Side-chain replacements in a minibinder against prophage P2a protein 54

The surface that the binder covered on prophage P2a protein 54, from Bacilli, was a largely hydrophobic patch of helices and adjoining loops, set with aromatic rings and a few polar groups. The 94-residue minibinder laid two helices across it. All structures and binding outcomes described here were computed, not measured.

Target sequence: MSFDLGKFLTEGLIDSVNNGLIPSDLATVYAGNYLVKSLITQAQVIQVSDAIVAYKAAQAEAAKQADSSLATQTEDTVH

Starting binder: SLEQLLKELQELLAKRKKDKGIFEEVQQNVVNYIHRVFHILLHHSKTKAYKELKKSLLKALDAFGKLMVSKFDALIADAKKKIKEAEEAIAASN

The two are predicted to dock like this:
């Protein structure tokens, strides 16, 4: 019912990180600016930070799986 | 009452417009921050990596700004639609 600007901004940042629209460092700068202007709470900054950690962990896991698959292909086909 | 609902919807529309303006102000502050940071970095060391990073960040910043403005505009359009519906309901009840 009522519009919550802080939630709207927090979700916008998190979605944009998850979709690769903005880099994590830029998302951190936005969260800091929102916090200083009291548009979001410390808890919401933590939400953004947690989303960034989760995103980076997911990217690292995907890279490990890609490297393992590539390494397997390389061993099979390298001469 | 319908008249009370209409008043609340008009206040919601005004708040959504104000909130959009606040977002745009912060967006401009972040733009200015990126320019200030890279002004210092490029003055100290003019590297291709810094120039490309600045360009990439400004592009991402612009894309994010456009996405969020689009979301605000959708919320504003929704509020305007609800106001029109309430006005029509009041007219029909008179």

The binder's first helix ran past target Val29, Tyr30, Tyr34 and Lys37, while its second covered target Phe8, Gly12, Leu21 and Ile22. Both reached target Phe3 and Leu5. Each candidate carried replacements in the binder and was built on, and compared with, the best design so far, called the incumbent.

Phe72Leu against the starting design was a tie in predicted binding. The phenylalanine had rested on target Leu5 and Phe8. Leucine kept only Phe8, and binder Leu75 lost its own contact with that ring. An aromatic group seemed dispensable at position 72, but the starting design remained the incumbent.

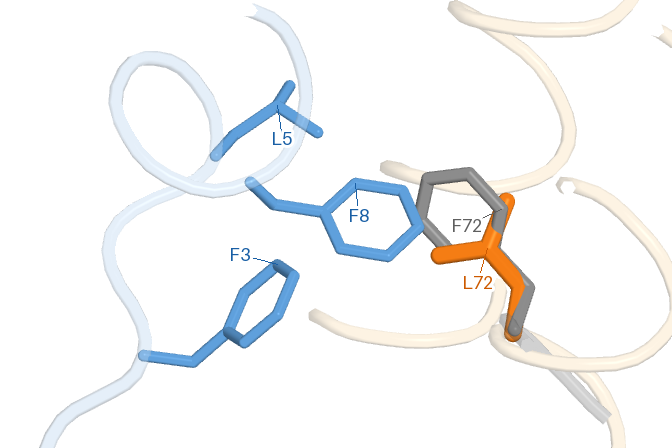
Phe72Leu beside target Phe3, Leu5 and Phe8, with the old side chain gray, the new one orange and the target residues blue. Each close-up shows one of several predicted models, with close polar atoms joined by dashes; a bond that most other predictions lack is treated as absent in the text.

The Ala60Leu/Leu61Arg/Leu75Asp candidate, modelled with the target, seemed a far weaker binder. The original side chains had met target Ile22, Leu26 and Tyr30, and Phe3 and Phe8, respectively, and the candidate could not be placed reliably. Putting charges against these greasy surfaces was a plausible cause, though no single replacement could be blamed.

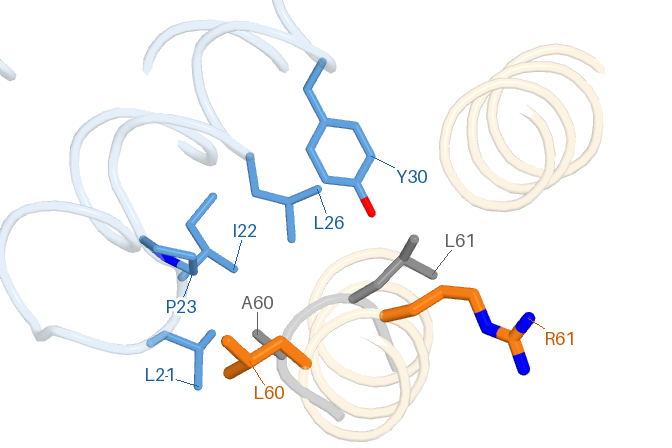
Ala60Leu and Leu61Arg, laid onto the earlier design's pose, near target Ile22, Leu26 and Tyr30.

Leu61Val/Ala63Glu/Phe64Ile was modelled next and appeared to impair binding severely. No dependable complex emerged. In the incumbent, binder Phe64 spread across target Gly12, Leu13, Ser16, Leu21, Ile22 and Tyr30, flanked by binder Leu61 and Ala63. Smaller, beta-branched residues may have fitted this site and the helix poorly, and glutamate may have been unwelcome beside target Leu21.

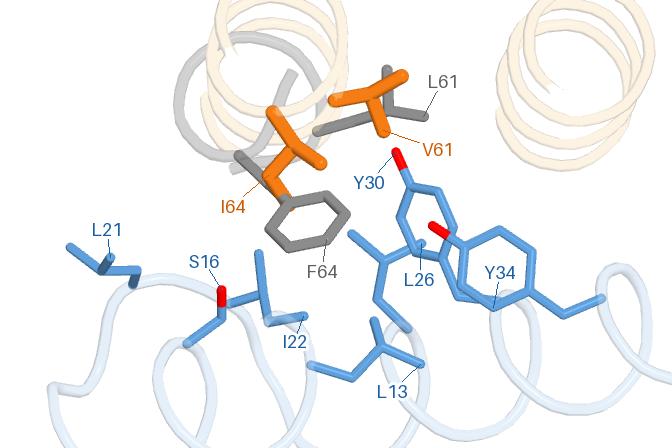
Phe64Ile and Leu61Val among target Leu13, Ile22, Leu26 and Tyr30.

With Phe72Tyr, the binder's predicted grip loosened greatly. Phenylalanine had lain against target Leu5 and Phe8, but one added hydroxyl left the binding mode uncertain. Since leucine had been tolerated, the likely difficulty was accommodating a longer, polar-tipped side chain in a nonpolar corner.

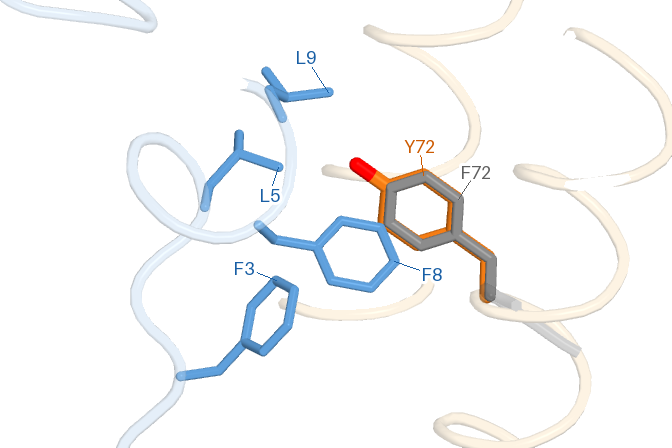
Phe72Tyr with target Phe3, Leu5, Phe8 and Leu9.

Between Phe72Val and the incumbent, the predicted advantage lay with the incumbent. Like leucine, valine kept target Phe8 and lost Leu5. Elsewhere the binder gained contacts with target Met1 and Tyr34, while its Phe64 left target Leu21. Valine's shorter reach and poorer helix propensity might explain what the contacts at position 72 did not.

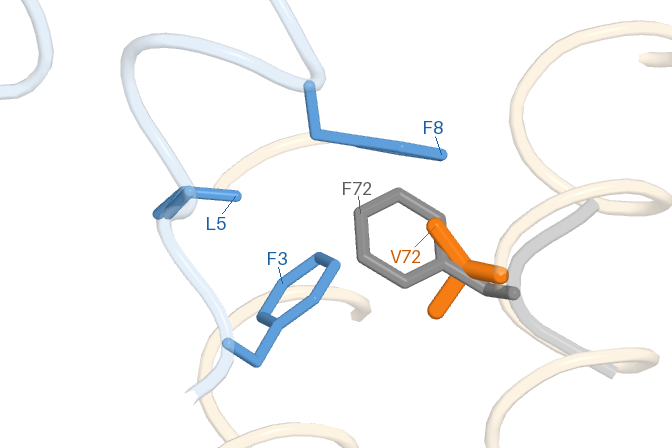
Phe72Val with target Phe3, Leu5 and Phe8.

In its modelled complex, Val26Gln/Ala60Ser looked a much stronger binder. Valine had leaned on target Tyr34 and Lys37. Glutamine preserved both contacts, reached target Leu39 and hydrogen-bonded to target Asn33, while serine sat on target Ile22 as alanine had. The binder also gained contacts with target Phe3 and Leu5 and shed others with Val29 and Leu21. A longer side chain offering an amide to another amide was an attractive explanation, although the replacements were not tested separately. This candidate became the incumbent.

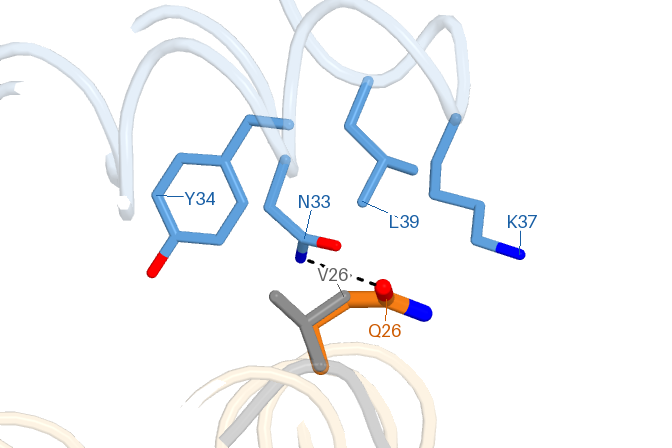
Val26Gln with target Asn33, Tyr34, Lys37 and Leu39.

Val30Tyr, when modelled, appeared to damage binding badly. Valine had touched target Tyr30 and Asn33, whereas the new ring lay on target Leu26, Val29 and Tyr30. Binder Gln26 lost its hydrogen bond and its contact with target Tyr34, and binder Gln27 no longer packed against target Tyr30. The ring probably displaced its neighbours, and a new salt bridge from binder Lys71 to target Asp15 did not compensate.

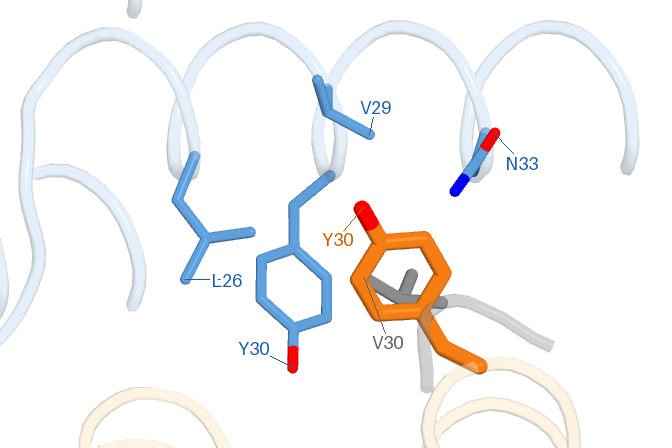
Binder Val30Tyr facing target Leu26, Val29, Tyr30 and Asn33.

Altering the binder by Lys71Tyr sharply weakened its predicted hold. Lysine had lain against target Phe8, and with tyrosine no convincing arrangement was found. A flexible chain can pack its methylenes on a ring while leaving its charge in water, a fit that a rigid aromatic group perhaps could not copy.

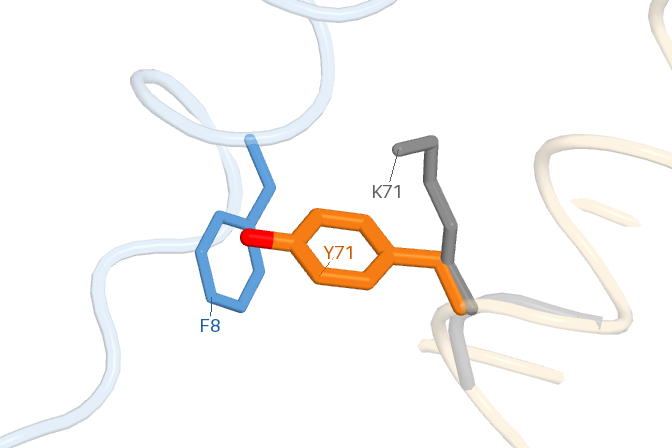
Lys71Tyr beside target Phe8.

Val30Asn/Leu57Phe against the incumbent came out heavily in the incumbent's favor for predicted binding. Asparagine stayed on target Tyr30 and hydrogen-bonded to target Asn33, but binder Gln26 lost its own bond to that residue and its contact with target Tyr34. Phenylalanine settled on target Pro23, which leucine had only grazed. The binder's two amides may have competed for one partner, though a cost from the new ring could not be excluded.

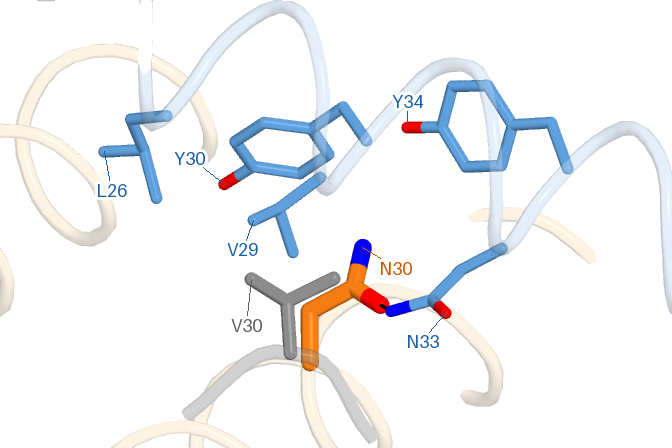
Val30Asn with target Tyr30, Asn33 and Tyr34.

The Leu61Ala candidate seemed a stronger binder in the model. Leucine had pressed on target Leu26 and Tyr30, which alanine scarcely reached, so added contacts did not explain the gain. Possibly a small, helix-favoring residue let the second helix seat more comfortably. Ala61 was carried forward.

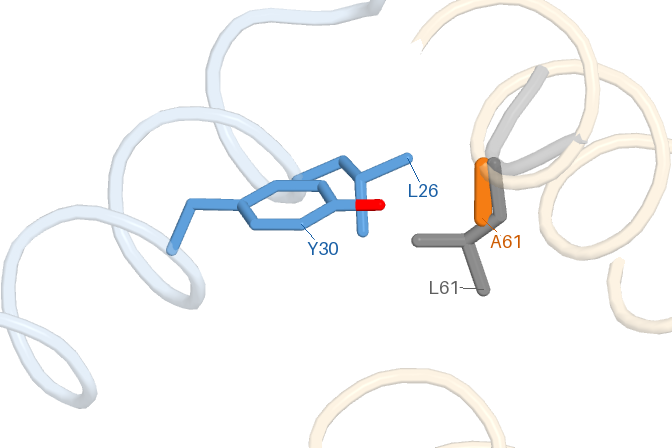
Leu61Ala opposite target Leu26 and Tyr30.

Modelling Ala61Trp/Phe64Ile/Lys71Tyr suggested a large loss of binding. It gave no trustworthy pose. The candidate put a very bulky ring opposite target Leu26 and Tyr30, removed the broadly packed ring of binder Phe64, and repeated Lys71Tyr, which alone had been enough for a large predicted loss.

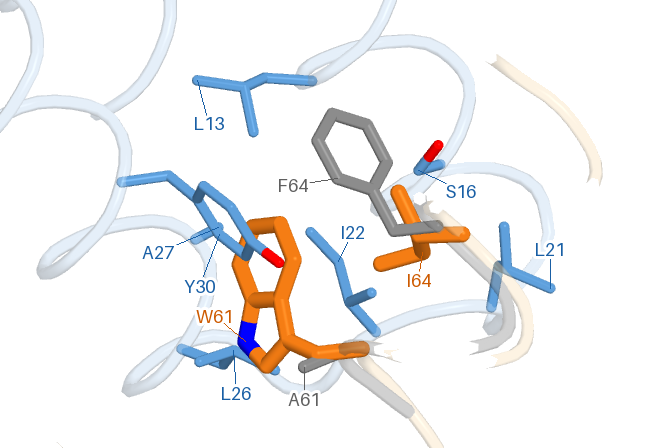
Phe64Ile and Ala61Trp, superposed on the earlier design's pose, near target Leu13, Ile22, Leu26 and Tyr30.

Met68Ser/Leu75Phe left the predicted grip far looser. Methionine had covered target Phe8, Leu9 and Gly12, and leucine had touched target Phe3 and Phe8, but the candidate's position on the target was unresolved. Serine may have left hydrophobic surface uncovered, or phenylalanine may have crowded the target's rings.

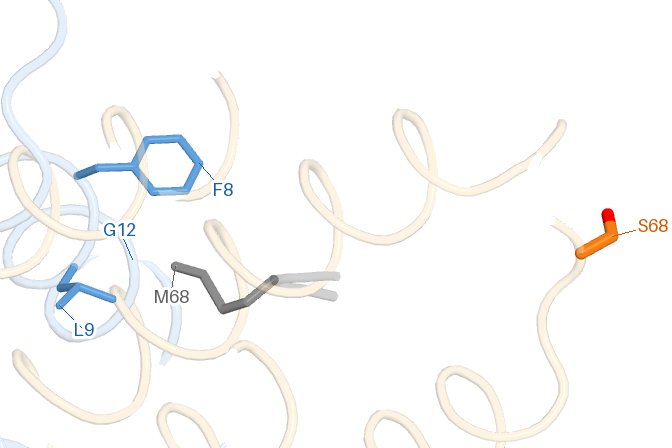
Met68Ser, laid onto the earlier design's pose, with target Phe8, Leu9 and Gly12.

Set against Val30Lys, the incumbent had the advantage in predicted binding. Lysine retained target Tyr30 but left Asn33, and the contacts of binder Gln26 and Gln27 suffered as they had with Val30Tyr. New contacts with target Phe3 and Asp15 did not make up the difference. Tyrosine, asparagine and lysine had each come with loss of the Gln26 hydrogen bond, suggesting that compact, nonpolar valine served partly by leaving its neighbour undisturbed.

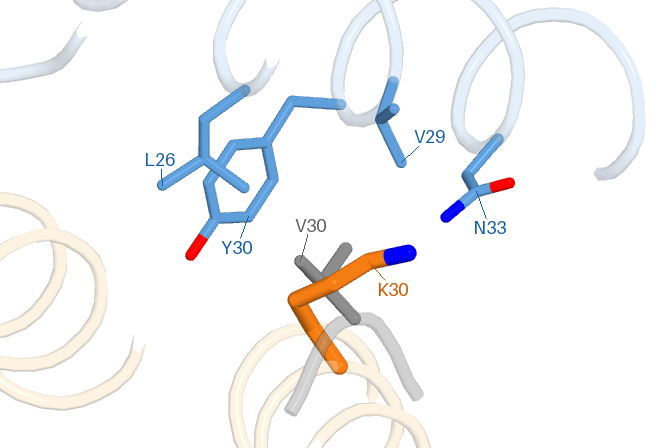
Val30Lys with target Leu26, Val29, Tyr30 and Asn33.

The modelled Arg16Trp/Met68His candidate seemed about as good a binder as the incumbent. Tryptophan met target Phe3 as arginine had, and histidine kept target Phe8 and Gly12 while losing Leu9. Contacts elsewhere were traded, notably around target Leu21. Histidine may have supplied enough bulk to stand in for methionine, but neither replacement was kept.

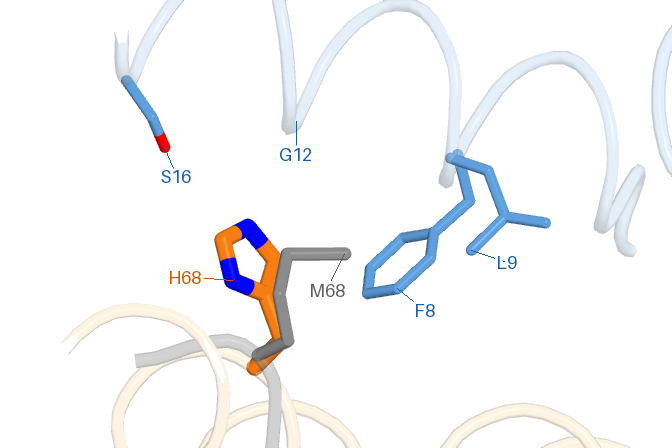
Met68His with target Phe8, Leu9, Gly12 and Ser16.

Leu9Ile/Arg16Leu/Phe72Leu was then modelled and appeared to enhance binding. Binder Ile9 reached target Met1, where leucine had made no consistent contact. Binder Leu16 stayed on target Phe3, and binder Leu72 exchanged target Leu5 for Phe3 while keeping Phe8. Binder Leu12 also met target Ser2, and the backbone of binder Ala61 hydrogen-bonded to target Tyr30, although binder Met68 and Leu75 lost target Leu9 and Phe8, respectively. Aliphatic side chains gathering around the target's N-terminus may have helped. Phe72Leu alone had tied in an earlier background, which pointed to the other replacements or to the combination. All three passed into the new incumbent.

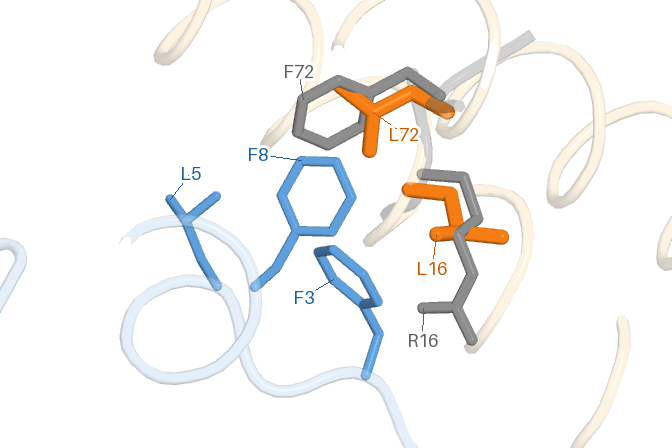
Phe72Leu and Arg16Leu around target Phe3, Leu5 and Phe8.

With Lys51Glu, the predicted grip stayed much as it was. Neither side chain engaged the target steadily, which probably explained why reversing the charge mattered so little. The incumbent stood.

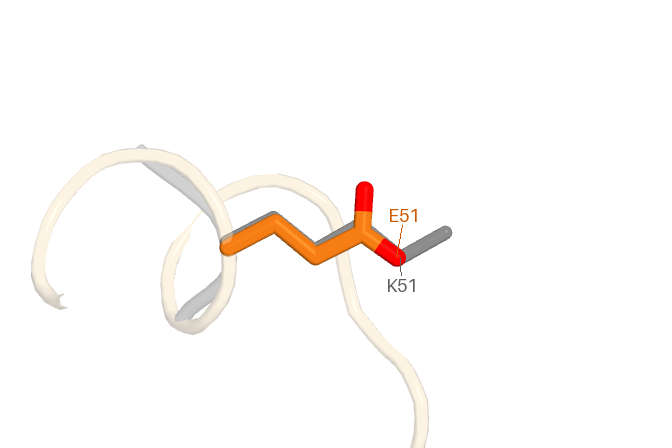
Lys51Glu on the binder, with no target residue near enough to be drawn.

Leu67Phe versus the incumbent was a draw in computed binding. Both side chains rested on target Leu21. Binder Met68 regained target Leu9, while the backbone bond from binder Ala61 disappeared. The site seemed to accept a larger hydrophobic group without rewarding it, and leucine stayed.

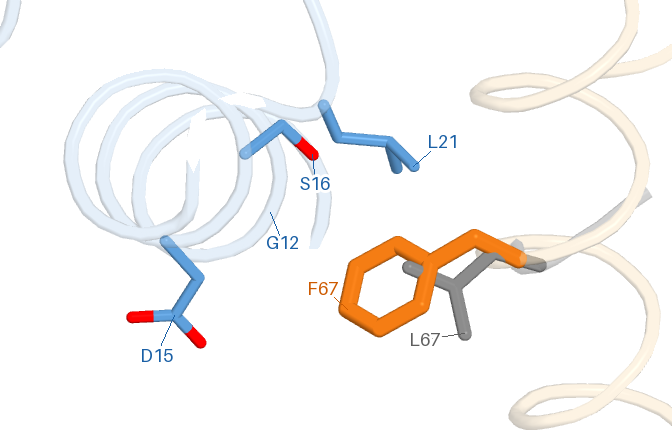
Leu67Phe with target Gly12, Asp15, Ser16 and Leu21.

The Phe64Tyr candidate looked essentially unchanged in predicted affinity. Tyrosine kept target Leu13, Ser16, Ile22 and Tyr30, lost Gly12, and hydrogen-bonded to target Tyr34. Again binder Met68 regained target Leu9 and binder Ala61 lost its backbone bond. Finding a polar partner may have offset the cost of burying the hydroxyl. Phenylalanine was retained.

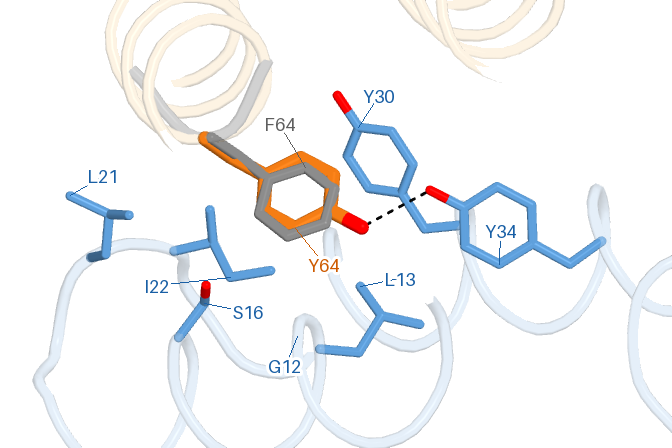
Phe64Tyr among target Leu13, Ser16, Ile22, Tyr30 and Tyr34.

Gln27Val/Phe64Met, as modelled, appeared to impair binding. Glutamine had both packed against and hydrogen-bonded to target Tyr30, whereas valine made no lasting contact. Methionine covered much of the ring's old site, exchanging target Gly12 for Leu21. Binder Ser60 gained a bond to the backbone of target Leu21, but binder Val30, Ala61 and Leu67 all lost interactions. Losing hydrogen bonds to target Tyr30 was a plausible cause, although the missing ring may also have mattered. The candidate was set aside.

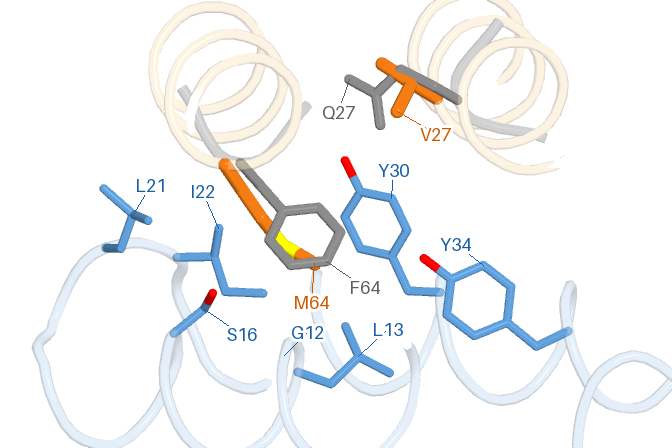
Phe64Met and Gln27Val with target Gly12, Leu13, Leu21, Ile22 and Tyr30.

The best design overall was therefore Leu9Ile/Arg16Leu/Val26Gln/Ala60Ser/Leu61Ala/Phe72Leu. It had a confidently modelled interface and was predicted to bind far better than the starting design.

Final binder: SLEQLLKEIQELLAKLKKDKGIFEEQQQNVVNYIHRVFHILLHHSKTKAYKELKKSLLKSADAFGKLMVSKLDALIADAKKKIKEAEEAIAASN

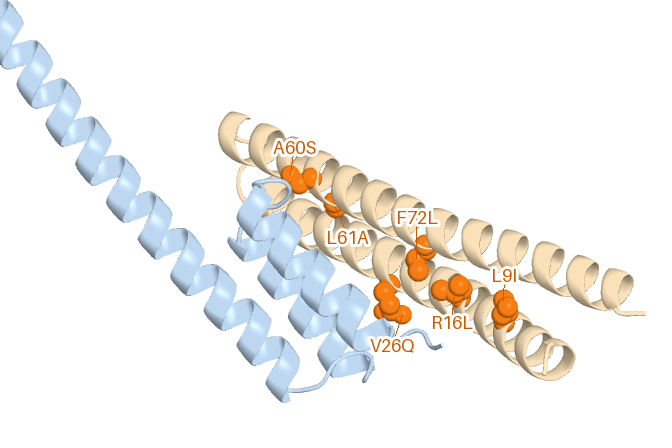
The whole final complex, with the target pale blue, the binder pale orange and the side chains that differ from the start shown as orange spheres.

On the binder's first helix, the predictions favored glutamines at positions 26 and 27, hydrogen-bonding to target Asn33 and Tyr30, with a compact valine beside them at 30. On the second, they favored alanine at 61 next to a small residue at 60, and a broad ring at 64, either phenylalanine or tyrosine. Leucine or phenylalanine served at 67, while methionine at 68 and lysine at 71 lay against target Phe8. Around target Met1, Phe3 and Phe8, the preferred combination was aliphatic, with isoleucine at binder position 9 and leucines at 12, 16, 72 and 75.

The predictions argued against bulky or polar replacements at binder position 30, tyrosine at 71 or 72, and valine at 72. Less certainly, because these came only in combinations, they disfavored charges at 61, 63 and 75, tryptophan at 61, isoleucine at 64, serine at 68 and valine at 27. Extra contacts did not guarantee stronger predicted binding, particularly when they came at the expense of the hydrogen bond between binder Gln26 and target Asn33.